Fitting a Helical Minibinder to a Bacterial PepSY Domain-Containing Protein

A surface that mixes nonpolar side chains with charges of both signs sets a binder two tasks: covering the nonpolar patches and accommodating the charges beside them. This site on a bacterial PepSY domain-containing protein, built mostly of strands and loops, posed both to a two-helix binder of 63 residues.

Target sequence: MPHHDKVILAGVIGHVFAHRFTVDTGDSVHLADLGPKGLEVFSLEPGLAVTIEGERRPSEIKVVRIAKKGGPYSELEHKRPHHPPRDKQADIKDSDASADAALAAARKAGWTVTGSVDRKPKHYEVLARKGKGEWTELHIDFSGNIYKEKVADQVKWSIE

Starting binder sequence: NNKEEIESMQIIFLMLFNQFEQRIKKTMKKFGVSEDEQDEVEDILYSIEEKFMGFFEELLEQQ

Folding the sequences together gives this model.
Amino acid sequence: MPHHDKVILAGVIGHVFAHRFTVDTGDSVHLADLGPKGLEVFSLEPGLAVTIEGERRPSEIKVVRIAKKGGPYSELEHKRPHHPPRDKQADIKDSDASADAALAAARKAGWTVTGSVDRKPKHYEVLARKGKGEWTELHIDFSGNIYKEKVADQVKWSIE
Amino acid sequence: NNKEEIESMQIIFLMLFNQFEQRIKKTMKKFGVSEDEQDEVEDILYSIEEKFMGFFEELLEQQ
């Protein structure tokens, strides 16, 4: 699609939010983003007159080049750690499959699981036990490695 | 207008979130949190920020 919203703007930096900033052109104010590594090559200061070149998005301009007025351009690389997979549904299914994989990893390691799984930002928590042992909360990373075991909180897991 | 309201909320979010980030980073250094754990927290903070920026973008596209 021809979403080629390359823009070149000249204005004054207003507010700075780490690698994001506003640019006041006199007629309009725009939100711009140097990217997470952009501050390594350009210093943002309120009141600084700049020219930016970048890709306009509905919410902000993703800056590719920035220069102080009268100065040389700095080139910026926007390498986002997020990959926007076209398969958003696949990501949801992969998350469900990952929960099942965490249960399977617990079973492979000899744990009896109830199927109760709690997903955290970087791991799963699984309710499990060995034989007639006490109920245990397993912490399983997204690669399937059990890296922590603790006695399960009976209230959290609704254990009688 | 709706666009202006969304843009205002976006600026408010950036202002507050970046202040929160600065405080978290300062706290982690003060208490000697390991560099690996600091990296994990910073990755989480970045992910949250990008999710909210995506939300504002979607709202603005609808205007």
């Amino acid at each position: 699609m021809p979403h080629h919203d390359k823009v070149i703007l000249a204005g004054v930096i207003g507010h700075v939010f780490a690698h994001r900033f506003t640019v006041d052109t006199g007629d309009s104010v725009h939100l711009a983003d140097l990217g997470p590594k952009g501050l390594e090559v350009f210093s943002l200061e309120p009141g600084l007159a700049v020219t930016i070149e970048g890709e306009r998005r509905p919410s902000e301009i993703k800056v590719v080049r920035i220069a102080k007025k009268g100065g040389p351009y700095s080139e910026l690389e926007h390498k986002r750690p997020h990959h926007p997979p076209r398969d958003k549904q696949a990501d949801i299914k992969d998350s469900d499959a990952s929960a099942d994989a965490a249960l399977a990893a617990a079973r492979k390691a000899g744990w009896t699981v109830t199927g109760s799984v709690d997903r955290k930002p970087k791991h799963y928590e699984v309710l499990a036990r060995k034989g007639k042992g006490e109920w245990t909360e397993l912490h399983i990373d997204f690669s399937g490695n059990i890296y922590k075991e603790k006695v399960a909180d009976q209230v959290k897991w609704s254990i009688e | 207008n709706n666009k202006e309201e969304i843009e205002s909320m976006q600026i408010i979010f950036l202002m507050l979130f970046n202040q929160f980030e600065q405080r978290i980073k300062k706290t982690m250094k003060k208490f000697g949190v390991s560099e690996d754990e600091q990296d994990e927290v910073e990755d989480i903070l970045y992910s949250i920020e990008e999710k909210f920026m995506g939300f504002f973008e979607e709202l603005l596209e609808q205007q």

The structures were computed, and each effect was inferred by comparing predicted interfaces, so nothing here was measured. At the outset, the binder's first helix lay against target Phe17, Arg20 and Leu31. Its second helix formed salt bridges with target Arg20 and reached target Pro36, Pro58 and Ser59. Every replacement was made in the binder, and each mutant was built from and compared with the incumbent, the best design up to that point.

Introduced together, Asp39Glu and Ser47Tyr improved the predicted affinity. Neither second-helix position had held a steady contact with the target. Afterward the longer Glu39 just grazed target His123 and Tyr147, while Tyr47 still had no lasting partner. Such faint contact did little to explain the gain, but the mutant became the incumbent.

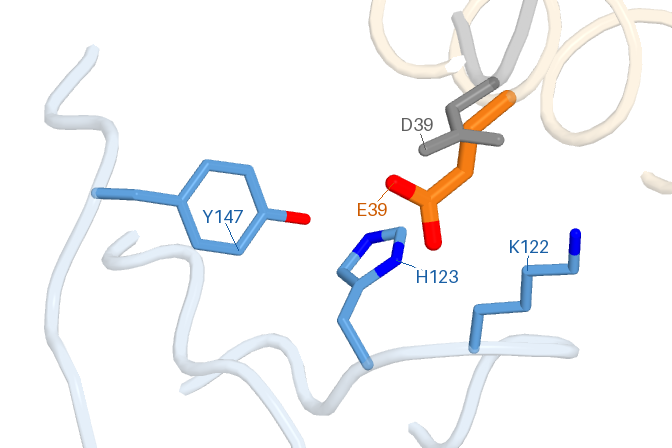
Asp39Glu near target Lys122, His123 and Tyr147, with the old side chain gray, the new one orange and target residues blue. These views use one predicted model apiece and draw its polar contacts as dashes; the discussion ignores those that don't recur across predictions.

Evaluating Gln10His, Met15Ala and Glu49Trp suggested much poorer binding, and the mutant could not be placed reliably on the target. In the incumbent, Gln10 lay against target Leu31, Met15 brushed Phe17, and Glu49 formed a salt bridge with Arg20. Exchanging that carboxylate for a bulky, neutral indole was a plausible cause, although the other replacements could have contributed.

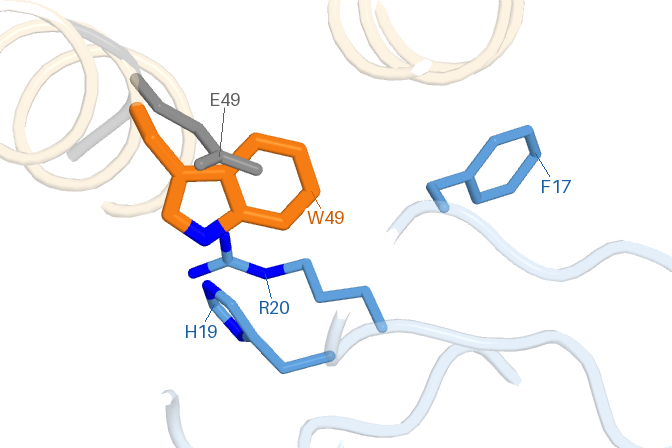
Glu49Trp overlaid on the incumbent's pose, with target Phe17, His19 and Arg20.

The combination of Asn18Phe, Glu40Trp and Glu57Leu was predicted to weaken binding severely, leaving no dependable binding geometry. Asn18 had rested on target Phe17, and Glu40 had made no steady contact. Binder Glu57 had lain along target Arg57, Pro58 and Ser59, pairing its charge with the arginine. Leucine could offer that region neither a charge nor a hydrogen bond, which may have accounted for part of the loss.

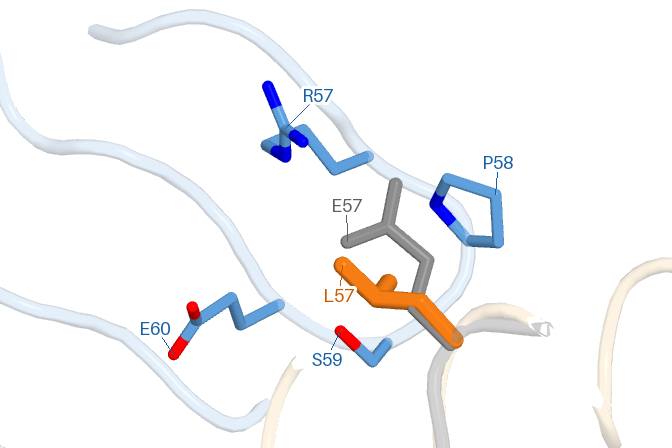
Glu57Leu overlaid on the incumbent's pose, with target Arg57, Pro58, Ser59 and Glu60.

Gln10Tyr, Ile11Phe and Glu50Asp amounted to a large downgrade in modelled binding, again without a trustworthy pose. Two aromatic rings replaced the smaller side chains that had met target Leu31 and Phe17. Glu50 had bridged to target Arg20 while lying near the like-charged Asp33, and aspartate kept the charge with one methylene less of reach. Crowding on the first helix and a strained salt bridge on the second were both possible.

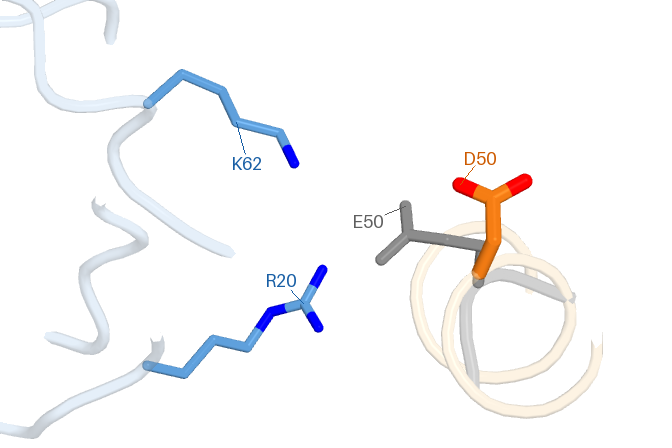
Glu50Asp overlaid on the incumbent's pose, with target Arg20 and Lys62.

With Ile11Tyr and Leu60Phe, the binder was expected to bind about as well as before. Tyr11 kept isoleucine's contact with target Phe17 and extended to Thr22 and Leu31, while Phe60 covered target Pro58 and Ser59 as leucine had. New polar contacts joined binder Asn18 to the target's Phe17 backbone, Glu49 to His19, and Glu50 to Lys62, though binder Glu57 drew away from Ser59. The added contacts brought no net benefit, and the incumbent stayed.

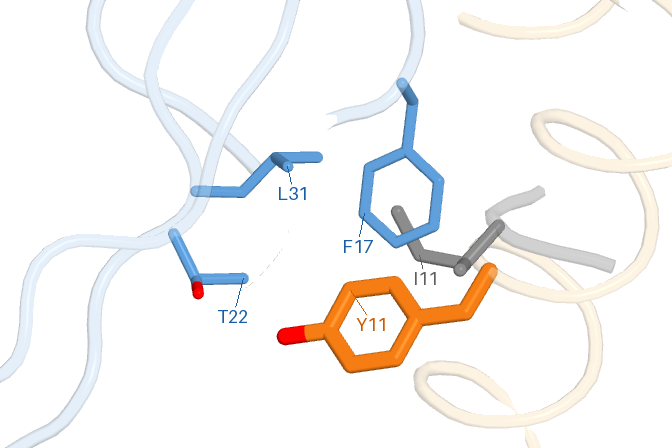
Ile11Tyr with target Phe17, Thr22 and Leu31.

Placed in the second helix, Tyr46Leu, Glu57Asp and Leu60Phe raised the computed affinity. Leu46 and Phe60 kept their predecessors' contacts, with target Pro36 and with Pro58 and Ser59, respectively. Asp57 gave up the salt bridge to target Arg57 but stayed against Pro58 and hydrogen-bonded to both the backbone and the side chain of Ser59. The binder also shifted, gaining hydrogen bonds from Gln10 to target Ser59 and from Glu49 to His19, while Glu50 approached the like-charged target Glu60. A short carboxylate seemed well matched to the loop, although it could not be credited alone. All three replacements were carried forward.

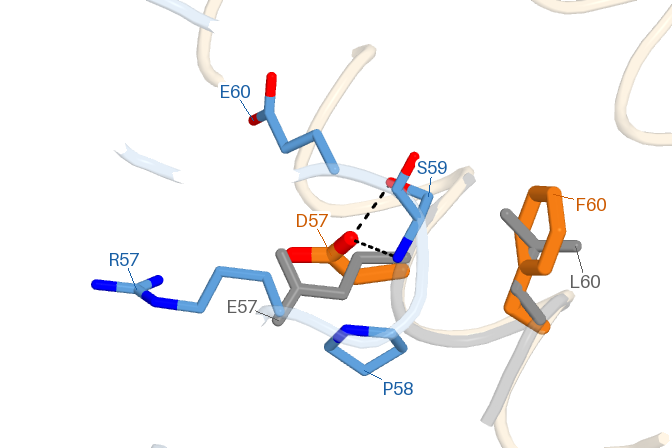
Glu57Asp and Leu60Phe with target Arg57, Pro58, Ser59 and Glu60, the old binder overlaid on the new pose.

Assessment of Leu14Met and Phe60His pointed to poorer binding. Leu14 had touched target Phe17, Arg20 and Leu31, whereas methionine reached only the first two. His60 still met target Pro58 and Ser59, but with a smaller, more polar ring that was perhaps a poorer cover for proline. The cost could not be divided between the two replacements, and neither was kept.

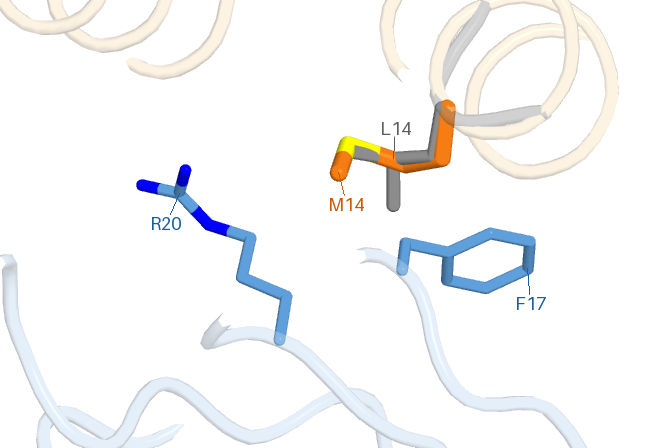
Leu14Met with target Phe17 and Arg20, the old binder overlaid on the new pose.

In the calculations, Leu14Arg and Glu61Phe weakened binding drastically, and no credible complex emerged. Arginine put a long, positively charged side chain where leucine had nestled beside the target's own Arg20, so crowding or repulsion was a reasonable inference. Glu61 had rested against target Pro58, and the effect of a ring there could not be judged separately.

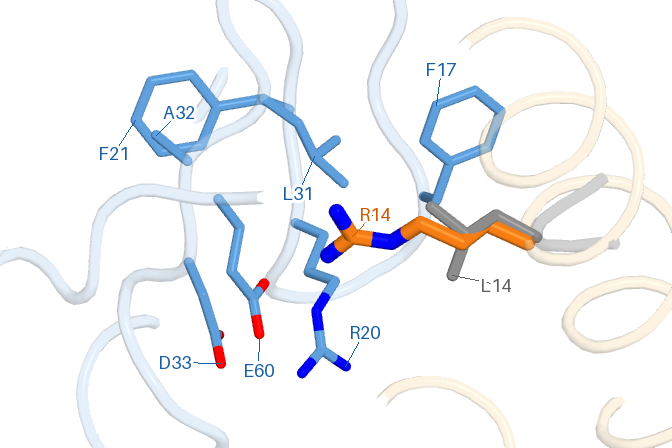
Leu14Arg overlaid on the incumbent's pose, among target residues including Phe17, Arg20, Leu31 and Asp33.

Asn18Tyr with Glu39Asn was an essentially neutral change in the prediction. The tyrosine settled against target Phe17 and Ala18, which asparagine had only skimmed in this incumbent, and position 39 had no steady partner before or after. Fuller contact at this edge of the site apparently added little, and the incumbent was retained.

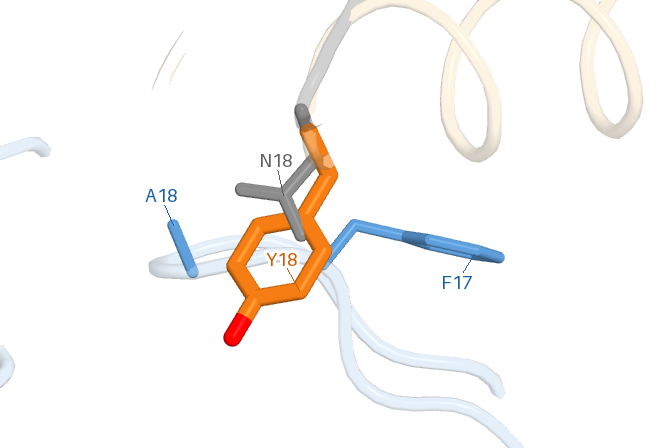
Asn18Tyr with target Phe17 and Ala18.

Gln10Leu and Asn18Leu gave a binder that was expected to hold the target better. Leu10 stayed against target Leu31 but lost glutamine's hydrogen bond to Ser59, and Leu18 made only glancing contact with target Val16, Phe17 and Ala18. As the pose adjusted, binder Met53 gained contact with target Glu60, and binder Glu49 lost its hydrogen bond to His19. Amides must shed water to lie against a nonpolar surface, so the leucines may have been cheaper to bury. This mutant became the incumbent.

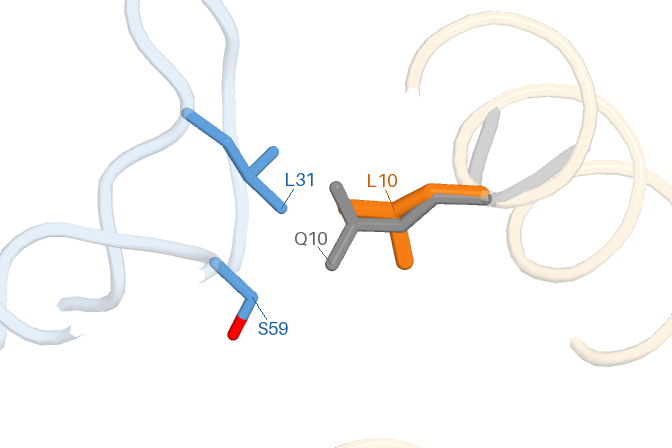
Gln10Leu with target Leu31 and Ser59, the old binder overlaid on the new pose.

Introducing Leu18Tyr and Glu61Ala compromised the predicted affinity. Tyr18 again lay firmly against target Phe17 and Ala18, but Ala61 scarcely reached target Pro58, against which glutamate had rested. Since tyrosine had been tolerated earlier, the shortened side chain at 61 was a natural suspect. That earlier comparison had been with asparagine, however, so the loss of Leu18 might also have mattered.

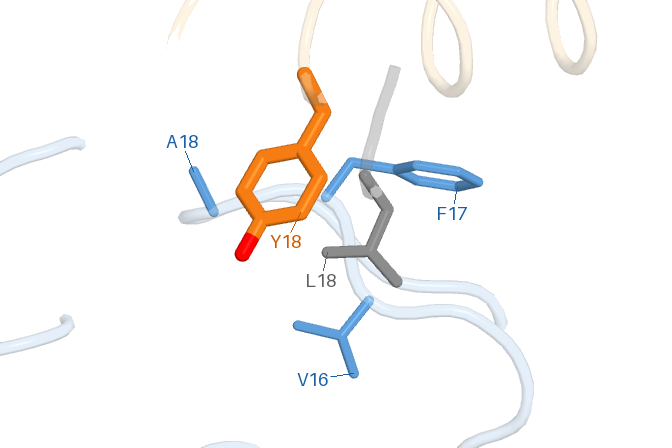
Leu18Tyr with target Val16, Phe17 and Ala18.

Modelling Leu18Val and Asp57Tyr indicated far poorer binding, with no reliable placement of the binder. Leu18 had made only light contacts. Asp57, in this incumbent, lay against target Pro58, hydrogen-bonded to Ser59 and also formed a salt bridge with Arg57. A large, neutral ring was unlikely to reproduce that arrangement, though valine's low helix propensity could have added to the damage.

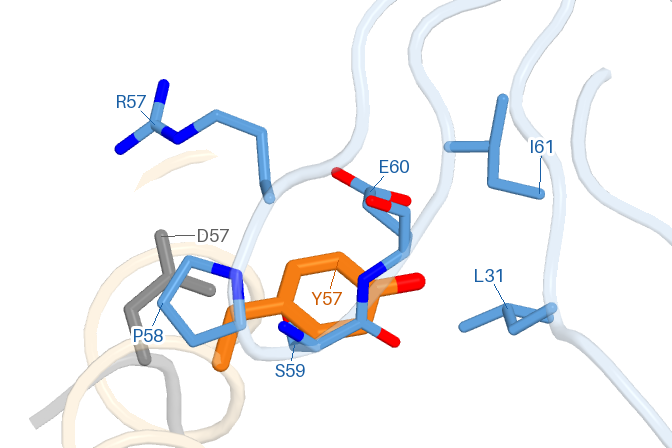
Asp57Tyr overlaid on the incumbent's pose, among target residues including Arg57, Pro58, Ser59 and Glu60.

The pair Asp57Val and Phe60Tyr was predicted to weaken binding greatly, and it too left the pose uncertain. Valine was close to aspartate in size but could not hydrogen-bond to target Ser59 through its side chain, while tyrosine added a hydroxyl to the ring covering target Pro58 and Ser59. Leucine, tyrosine and valine at binder position 57 had now all accompanied large losses. This suggested a need for the carboxylate, although none had been tested alone.

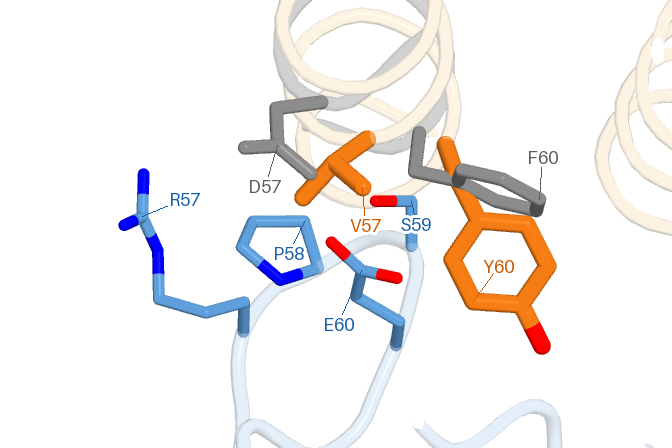
Asp57Val and Phe60Tyr overlaid on the incumbent's pose, with target Arg57, Pro58, Ser59 and Glu60.

Ile11Ser and Glu61Gln together were a major downgrade to computed binding. Gln61 preserved the contact with target Pro58, but the small, polar Ser11 hardly reached target Phe17, which isoleucine had covered. Lost nonpolar contact was the likelier explanation, and it agreed with the earlier tolerance of the larger tyrosine at 11. A role for the missing charge at 61 could not be excluded.

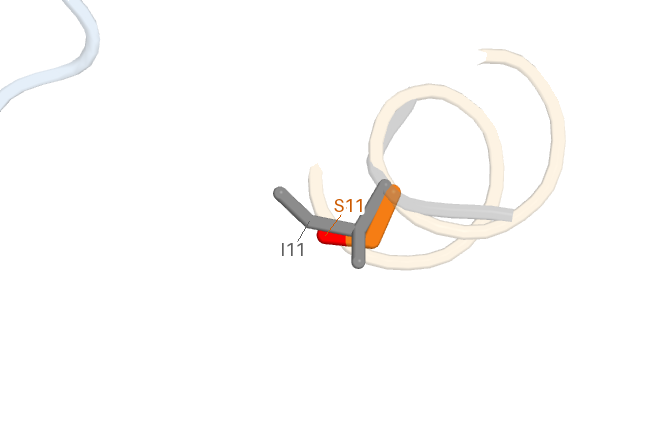
Ile11Ser, with the old binder overlaid on the new pose and no target residue near enough to be drawn.

Carrying Leu14Glu and Leu18Met, the binder was expected to bind much as the incumbent did, and did not displace it. Glu14 kept contact with target Phe17 but not Arg20 or Leu31, and Met18 closed up against Phe17. The pose shifted, bringing binder Leu10 against target Ser59 and binder Glu49 against Arg20, perhaps in compensation. Position 14 could evidently accept an acid in this setting, so neither charge as such nor loss of the Leu31 contact was enough to explain the earlier losses there.

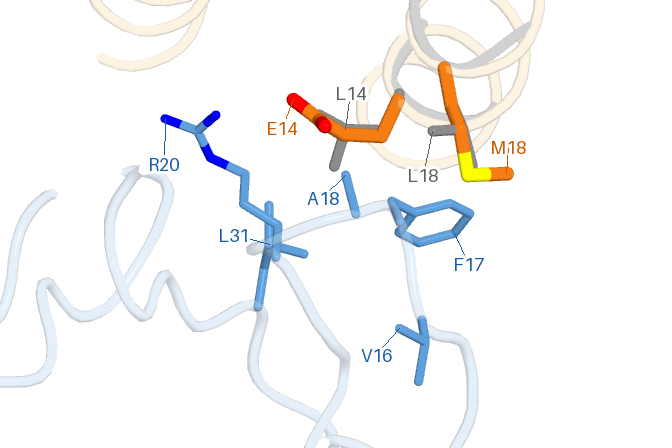
Leu14Glu and Leu18Met with target Val16, Phe17, Ala18, Arg20 and Leu31, the old binder overlaid on the new pose.

Incorporated together, Met15Arg and Glu42Met enhanced the modelled affinity. Arg15 only brushed target Phe17, against which methionine had lain, and position 42 made no steady target contact in either form. The binder shifted and its net charge became less negative, but the contacts offered no clear reason for the improvement. Both replacements passed into the new incumbent.

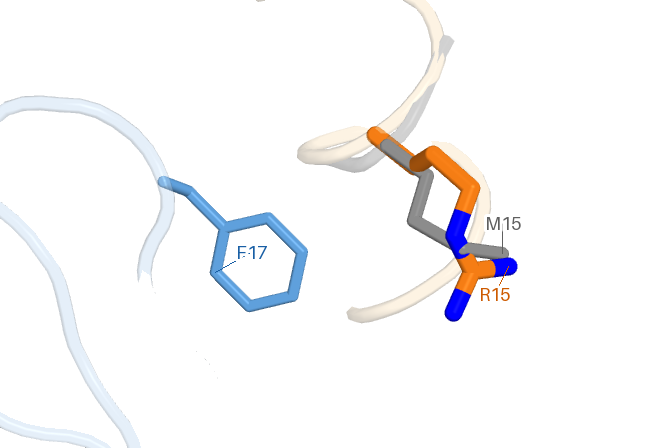
Met15Arg with target Phe17.

The computation for Leu14Tyr and Met53Arg suggested much poorer binding and yielded no convincing pose. Both original side chains had flanked target Arg20, with Leu14 also meeting Phe17 and Leu31, and Met53 meeting target Glu60. Tyrosine may have been too bulky, as arginine may have been at the same position. Arg53 might have paired with target Glu60, but it also brought a positive charge toward Arg20. The mutant was set aside.

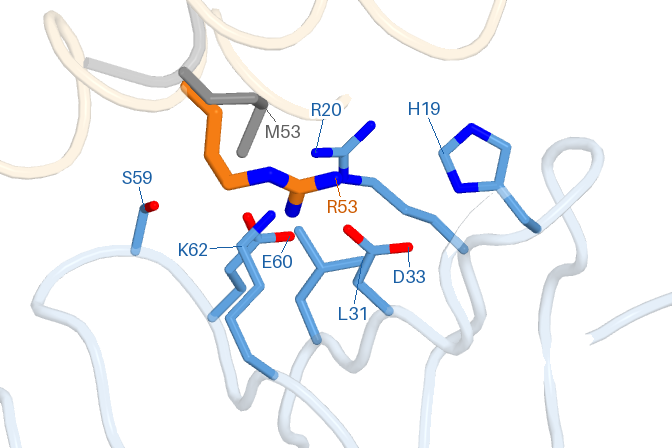
Met53Arg overlaid on the incumbent's pose, among target residues including Arg20, Asp33, Glu60 and Lys62.

Glu7Val, Phe31Leu and Leu46Tyr were predicted to weaken binding. Binder positions 7 and 31 had no steady target contact before or after. The restored Tyr46 touched target His19 as well as Pro36, and the pose shifted. The result was consistent with a preference for leucine at 46, but effects of the other two replacements on the binder's own fold remained possible. The incumbent stood.

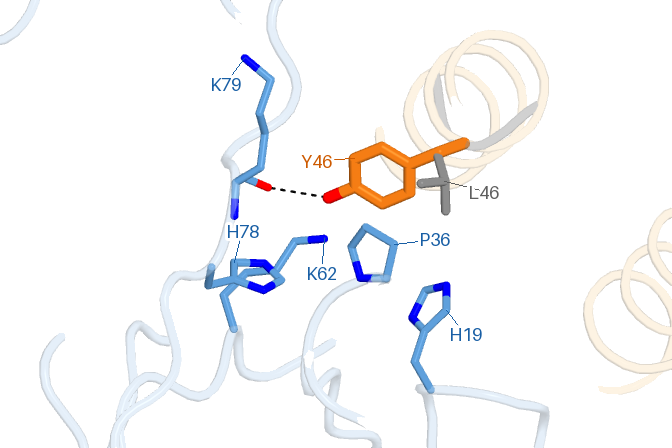
Leu46Tyr with target His19, Pro36, Lys62, His78 and Lys79, the old binder overlaid on the new pose.

The best design overall was therefore the mutant that introduced Met15Arg and Glu42Met, which also carried Gln10Leu, Asn18Leu, Asp39Glu, Tyr46Leu, Ser47Tyr, Glu57Asp and Leu60Phe. Its interface was modelled with confidence, and its predicted binding was far better than that of the starting design.

Final binder sequence: NNKEEIESMLIIFLRLFLQFEQRIKKTMKKFGVSEDEQEEVMDILLYIEEKFMGFFDELFEQQ

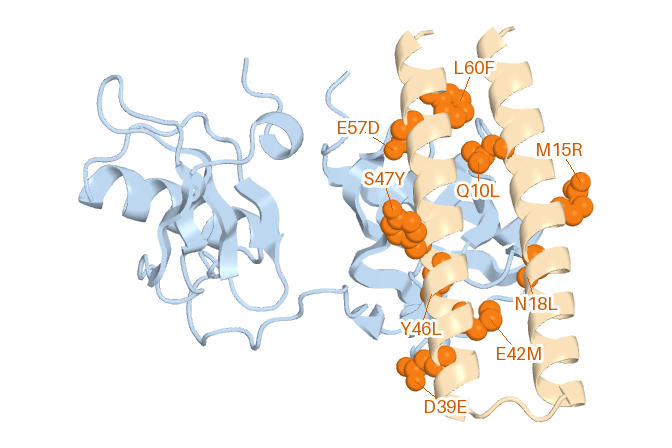
The final complex, with the target pale blue, the binder pale orange and side chains that differ from the start shown as orange spheres.

The predictions favored a first helix with medium-sized aliphatic side chains, Leu10, Ile11 and Leu14, over target Phe17 and Leu31, although tyrosine at 11 and glutamate at 14 were tolerated. On the second helix they favored Leu46 against target Pro36, the acids Glu49 and Glu50 paired with target Arg20, and a neutral Met53 against Arg20 and Glu60. Glu50 also reached target Lys62, which may have offset its nearness to Asp33 and Glu60. At the target's Pro58–Ser59 loop, the preferred arrangement was Asp57 for hydrogen bonding, with Phe60 and Glu61 covering the proline.

Because replacements were always made in groups, the cautions were inferences. The predictions argued against removing the acid at binder position 57, disturbing the glutamates at 49 and 50, shrinking 11 or 61, and placing bulky or positive side chains at 14 or 53 beside target Arg20. Additional contacts alone did not reliably improve predicted binding. The favored designs met the target's nonpolar patches with well-fitted hydrocarbon and its arginine and serine with well-placed carboxylates.